# Reading a nanobody interface with dephospho-CoA kinase

The target is dephospho-CoA kinase from Bombilactobacillus: MRKAIGITGGIATGKSTVTKILQQQGFTIVDADHIARMVVLPQTEGWQKIVNCFGTRILQEDGQLNRPYLGQIVFNNPHYLDQLNQILQPLIRQRLTDLIKKVSDNGVPVFFEIPLLFEQHYQQLLDQIILVYAAPSVQLQRLQTRNHLTLAAAQQRIASQMSLSQKSRWADFIIDNNGDLHYLQKQIDQMLELLI

The starting binder is a 121-residue nanobody: QVQLVESGGGVVQPGRSLRLSCAASGFTLSRFTTGWYRQAPGKQRELVARISRYNGATNYADSVKGRFTISRDNSKNTMYLQMNSLKPEDTAVYYCAAFSKTPLLDDFDYWGQGTQVTVSS

Predicted complex (target, then binder):
Amino acid sequence: MRKAIGITGGIATGKSTVTKILQQQGFTIVDADHIARMVVLPQTEGWQKIVNCFGTRILQEDGQLNRPYLGQIVFNNPHYLDQLNQILQPLIRQRLTDLIKKVSDNGVPVFFEIPLLFEQHYQQLLDQIILVYAAPSVQLQRLQTRNHLTLAAAQQRIASQMSLSQKSRWADFIIDNNGDLHYLQKQIDQMLELLI
Amino acid sequence: QVQLVESGGGVVQPGRSLRLSCAASGFTLSRFTTGWYRQAPGKQRELVARISRYNGATNYADSVKGRFTISRDNSKNTMYLQMNSLKPEDTAVYYCAAFSKTPLLDDFDYWGQGTQVTVSS
């Protein structure tokens, strides 16, 4: 049985800690943020489309995208932001879809870490979905203490995504990351027992 | 050329209502998660209400639930905050904001200049 398992969460919920633990246990993790960077490497379809849309001015000397400069251009013009999303989202989705289809039918799970899983409607492609959860107060504390954000800035980062309470109703499993690392490990072990 | 312009603030008595407006120019509000924030004297700016870009879902701070309603009129590219049963602790400068997350790039945020709401007898 194929087991393509989505992992998502919210900012400062500790998704990366969960995926690191799973990797150390020998599981394959596919990182959607890494896929986003791969689809725009020099000479790829994504790279060419972006260059055609924005011109060679957005390239570094080594041919890679100048991401800060591209960000500057799209920040000042929401039309360009829309165009960039229209190029990127289909390519990322196609690459993830192809990788999901290649998950072997041997019952060993492959985990797909997708930060905007529900926001971009990936749930239909996946067999089960795990939400890494932290209470909003914990997210705020982490963002303010660890990232030195003001309250408003931390709230903005959280607000940029769909609420965790909404996502928790749609996820198949919830990993509670409000506690310490030992508690987190216990949550992961319980999740693996129910998935495998 | 991106602008968010708040209006509708003022001085009102406790128990009364105000409606704030946030008109956007240079971008389409519905493509962003949008919200209202407020900053009371001597306090940090805090979230009051938001509308998600992904599904239109609304969320409110506990202190305003049941009294405030956020809405958006896409034909006017304008967001609103209906504030009922106003209390002195609602006194603040109210800001509208718009946010977007895009792959590869840093998060985007746009802020208005703010409008004063004062609730006093």

The site is largely helical. One part includes target residues Val40, Arg67, Phe75 and Leu81, and another runs from Leu151 to the loop around Met162, with Leu116 and Glu119 on a separate loop. Numbering is sequential along each chain, with no antibody scheme applied.

All structures and binding effects here are computed, and none is measured. Each mutant is made from the best design so far, the current lead, and compared with it. The starting design has no reliably predicted binding pose.

## CDR2 and the end of CDR3

Is the mutant with isoleucine in place of the binder's Tyr54, in CDR2, worth pursuing?

Result: No, it is predicted to bind worse. An aromatic ring and its hydroxyl give way to a smaller, branched side chain. Neither design docks convincingly, so contacts cannot explain the loss.

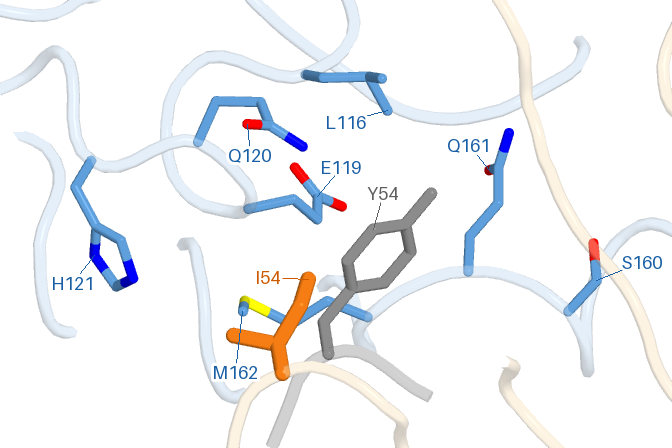
Isoleucine (orange) in place of Tyr54 (gray), with target residues including Leu116, Glu119 and Met162 in blue. Here and below, any dashes link polar atoms that lie close in one sampled model; some don't hold up in repeat predictions, and the text doesn't count them.

Does valine in place of the binder's Tyr110, in CDR3, outperform the current lead?

Result: No, it is predicted to underperform. Valine offers much less surface than tyrosine, which may matter, but the pose is uncertain both before and after.

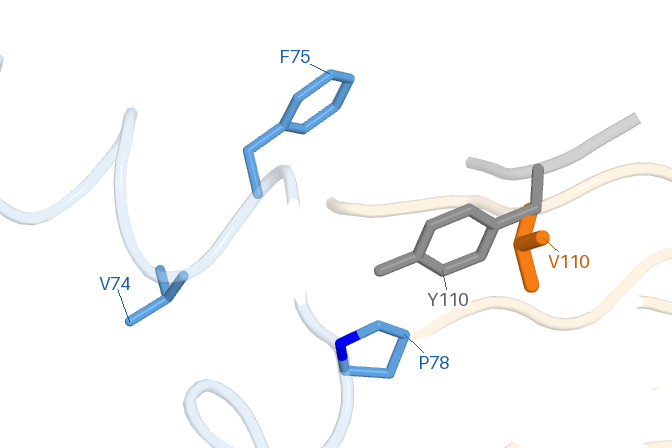
Valine in place of Tyr110, with target Val74, Phe75 and Pro78.

Tyrosine in place of the binder's Ala57, in CDR2: good idea or bad idea?

Result: Neither, really. Predicted binding holds steady despite the much larger side chain. There is still no dependable pose to interpret, and alanine stays.

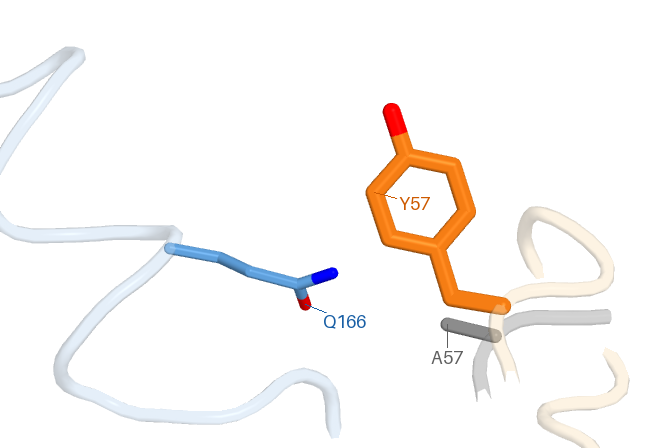
Tyrosine in place of Ala57, with target Gln166.

Would skipping aspartate in place of the binder's Asn55, in CDR2, mean missing a better binder?

Result: Yes, it is predicted to bind better, and it becomes the current lead. The model now settles on a pose, with Asp55 resting against target Met162. The substitution adds a negative charge with little change in shape, and contact with an uncharged methionine does not explain why that helps.

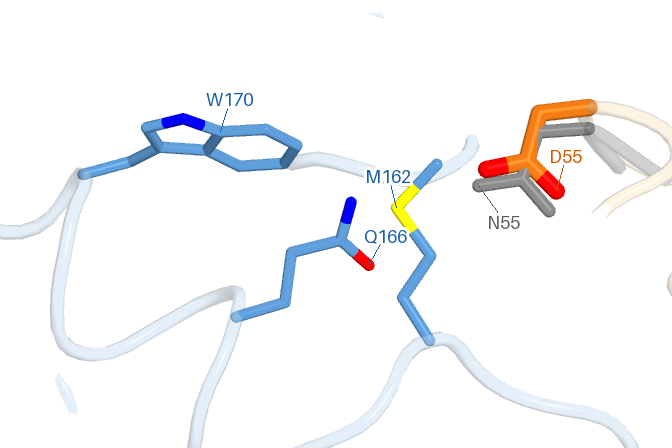
Aspartate in place of Asn55, with target Met162, Gln166 and Trp170.

## Aromatic and leucine side chains in the loops

Is complex formation favored or disfavored by proline in place of the binder's Phe108, in CDR3?

Result: Strongly disfavored, in the prediction. Phe108 lies against a nonpolar patch formed by target Gly71, Val74, Phe75 and Leu81, while the mutant cannot be placed reliably. Proline removes the ring and restricts the backbone, so it may both uncover the patch and distort the loop.

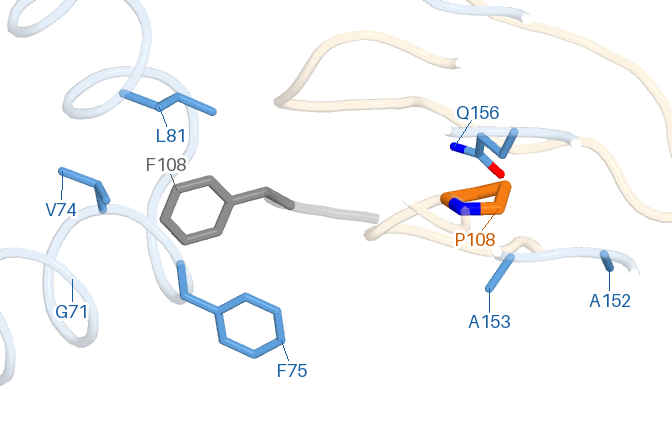
Proline in place of Phe108, laid onto the earlier design's pose, with target residues including Gly71, Val74, Phe75 and Leu81.

Does proline in place of the binder's Tyr54 improve affinity?

Result: No, predicted affinity drops. In the current lead this CDR2 tyrosine leans on target Glu119, and with proline the pose becomes uncertain. Since isoleucine also does worse here, losing the tyrosine is a likelier common cause than backbone strain alone.

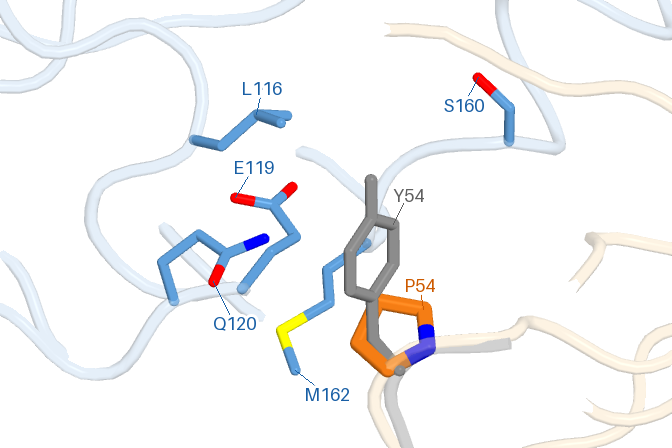
Proline in place of Tyr54, laid onto the earlier design's pose, with target residues including Glu119 and Met162.

Is aspartate in place of the binder's Leu105, in CDR3, worth pursuing?

Result: Not for binding, which is predicted to stay about the same. Leucine contacts target Arg67, Gly71 and Leu84, whereas aspartate sits near the like charge of target Asp33. Binder Thr102 also loses its hydrogen bond to target Asn85, and binder Leu104 leaves target Arg37 and Val40.

New contacts may compensate. The backbones of binder Lys101 and Leu104 hydrogen-bond to target Asn85 and Arg67 respectively, and binder Tyr110 meets target Asn76. The current lead keeps Leu105.

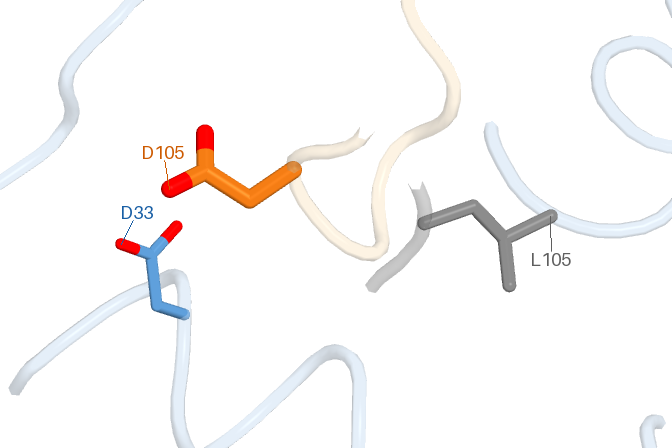
Aspartate in place of Leu105, with the old binder laid onto the new pose and target Asp33 shown.

Would leaving out the mutant with serine in place of the binder's Leu104, in CDR3, mean missing a better binder?

Result: No, predicted binding declines. Leu104 nestles among target Ala36, Arg37, Val40 and Leu88, and the serine mutant has no trustworthy pose. A small polar side chain probably cannot cover this mostly nonpolar surface.

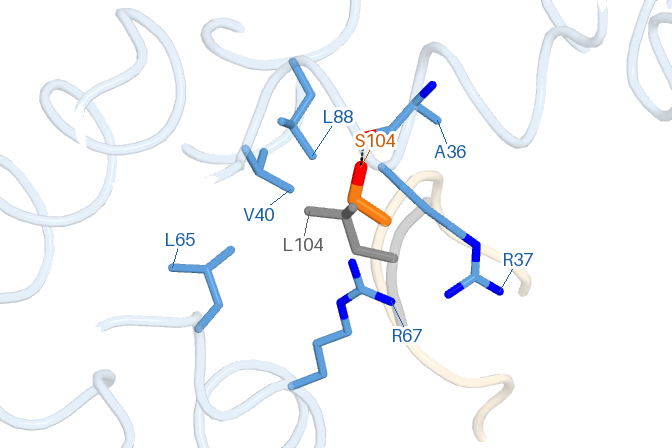
Serine in place of Leu104, with target residues including Ala36, Arg37, Val40 and Leu88.

## CDR3 beside target Phe75 and Gln156

Does isoleucine in place of the binder's Phe108 favor or disfavor the complex?

Result: It favors the modelled complex, and Ile108 joins Asp55 in the current lead. Isoleucine keeps the contacts with target Phe75 and Leu81 but gives up Gly71 and Val74. Meanwhile, the backbone of binder Leu104 gains a hydrogen bond to target Arg67. The ring appears dispensable: a smaller hydrophobic residue, free of proline's backbone constraints, may let the loop seat better.

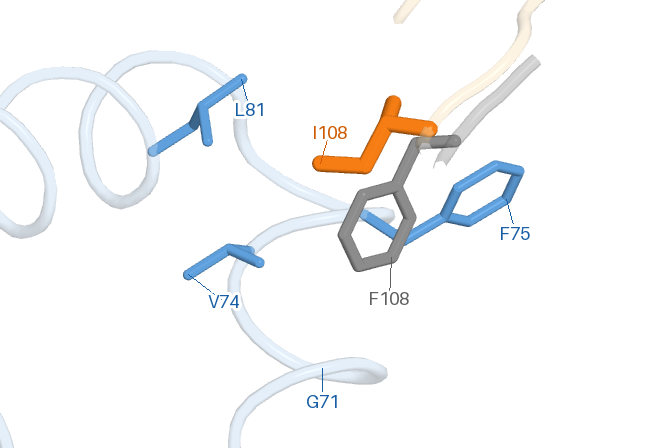
Isoleucine in place of Phe108, with target Gly71, Val74, Phe75 and Leu81.

Is affinity improved by threonine in place of the binder's Asp109, next along CDR3?

Result: Yes, predicted affinity improves, and Thr109 is carried forward. Aspartate simply rests against target Gln156, while threonine keeps that contact and adds a hydrogen bond. Binder Leu105 also reaches target Val74. A neutral side chain may suit this spot because it is easier to shield from water than a carboxylate.

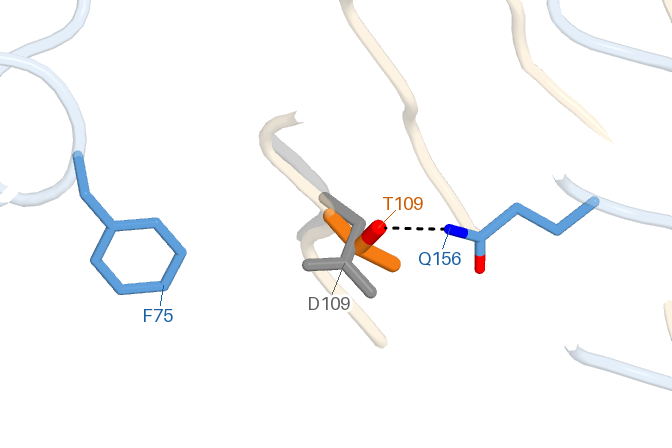
Threonine in place of Asp109, with target Phe75 and Gln156.

## Around the target's charged residues

Is the mutant with serine in place of the binder's Tyr54 worth following up?

Result: No, it is predicted to bind far worse. Tyrosine now spans target Glu119 and Met162. Serine reaches only Glu119, and binder Asp55 loses Met162 as well. Binder Phe99 gains contact with target Ser160, and binder Asp107 forms a salt bridge with target Arg157, but these do not make up the difference. With isoleucine and proline also falling short, this position seems to need tyrosine's reach and broad ring.

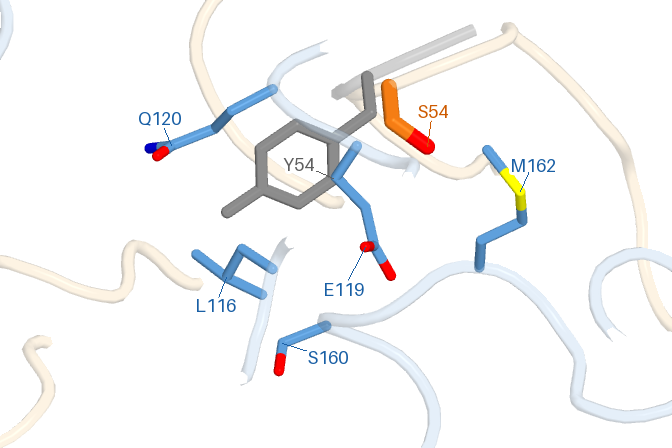
Serine in place of Tyr54, with target residues including Glu119, Ser160 and Met162.

Does glutamate in place of the binder's Leu104 outperform the current lead?

Result: No, it is predicted to underperform by a wide margin. Glutamate forms salt bridges with target Arg37 and Arg67 but loses leucine's contacts with Ala36, Val40 and Leu88. Binder Leu105 also comes away from target Leu70 and Val74, and binder Arg45 from target Ala152. Together with the serine mutant at 104, this suggests that hydrophobic fit is worth more here than pairing with nearby charges.

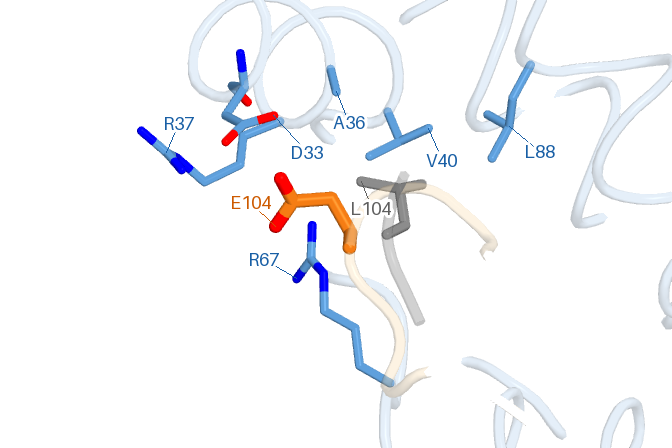
Glutamate in place of Leu104, with target residues including Arg37, Val40, Arg67 and Leu88.

Threonine in place of the binder's Arg31, in CDR1: good or bad for binding?

Result: Bad; predicted binding drops sharply. Arginine makes a salt bridge with target Asp82. The shorter, neutral threonine instead hydrogen-bonds to the backbone of target Phe75 and touches Phe75, Pro78 and Leu81.

The whole pose shifts. Binder Tyr54, Leu104 and Leu105 pick up target Leu116, Arg67 and Phe75 respectively. In the binder's framework, however, Val2 leaves target Pro78, Tyr37 leaves target Ala152, and Gln44 loses its hydrogen bond to the backbone of target Leu151. The salt bridge may therefore help orient the nanobody.

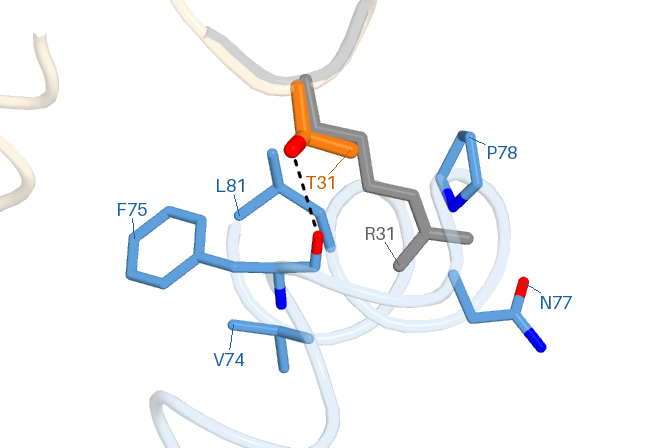
Threonine in place of Arg31, with the old binder laid onto the new pose and target residues including Phe75, Pro78 and Leu81.

## The flanks of CDR3

Would passing over valine in place of the binder's Ser100, in CDR3, mean missing a better binder?

Result: Yes, it is predicted to bind far better, and it becomes the current lead. Serine only grazes target Leu81, whereas valine sits against it, plausibly a better match for a nonpolar neighbor. Binder Ile108 gives up its own contact with that leucine.

Further away, binder Arg50 gains hydrogen bonds to the backbones of target Ala159 and Gln161, and binder Phe99 meets target Ser160. Some of the benefit may thus come from a better fit across the interface.

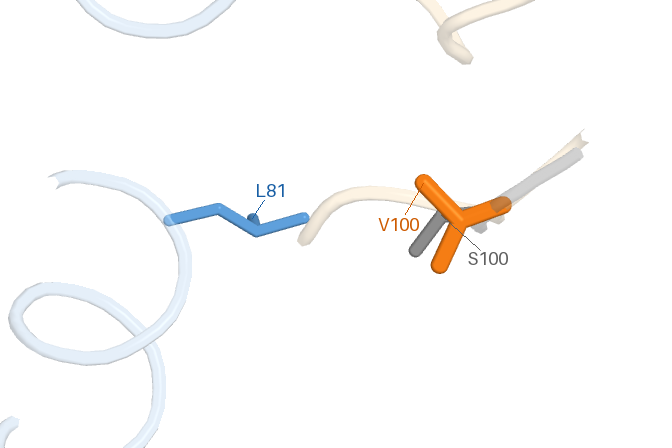
Valine in place of Ser100, with target Leu81.

Is complex formation favored or disfavored by leucine in place of the binder's Thr109?

Result: Neither; it is predicted to be about the same, and threonine stays. Leucine loses the hydrogen bond to target Gln156 and only brushes that residue and target Phe75. This suggests that threonine's advantage over aspartate owes more to removing the charge than to making the bond.

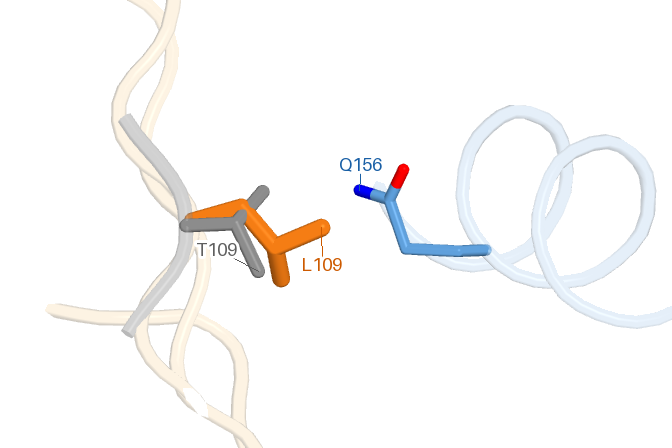
Leucine in place of Thr109, with target Gln156.

## The whole interface

The best design in the series has aspartate in place of Asn55, valine in place of Ser100, isoleucine in place of Phe108 and threonine in place of Asp109. It is predicted to bind far better than the start, with a confidently modelled interface.

Its sequence is: QVQLVESGGGVVQPGRSLRLSCAASGFTLSRFTTGWYRQAPGKQRELVARISRYDGATNYADSVKGRFTISRDNSKNTMYLQMNSLKPEDTAVYYCAAFVKTPLLDDITYWGQGTQVTVSS

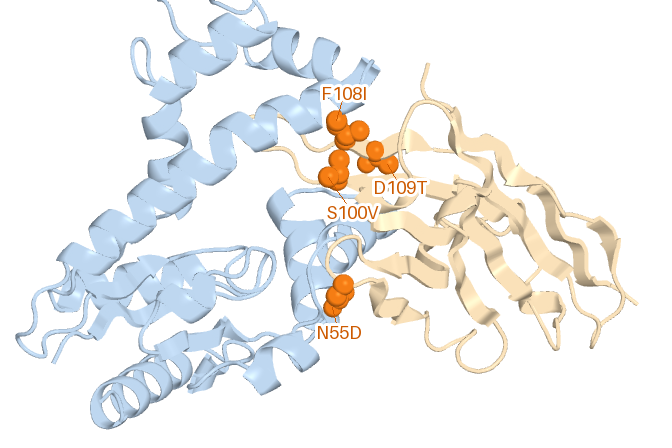
The final complex, with the target in pale blue, the binder in pale orange and the side chains that differ from the start as orange spheres.

The predictions favor a hydrophobic CDR3 against the target's helices. Binder Val100 meets target Leu81, Leu104 covers target Val40 and Leu88, Ile108 meets target Val74 and Phe75, and Tyr110 lies against target Phe75 and Pro78. Branched nonpolar side chains do best at binder positions 100, 104 and 108, and tyrosine beats valine at 110. Binder Leu105 shares this surface yet tolerates aspartate, while 109 accepts either uncharged residue tried.

Around that core, the models favor binder Arg31 paired with target Asp82, and binder Tyr54 and Asp55 against target Met162. Binder Arg50 bonds to the target's backbone, and framework residues Tyr37, Gln44, Arg45 and Leu47 line the target helix from Leu151 to Gln156, though no mutant tests these.

The predictions argue against shrinking the binder's Tyr54 or Tyr110, trading Arg31 for a short neutral residue, or putting proline at 54 or 108. They also disfavor a polar or charged side chain at 104, even one that makes salt bridges.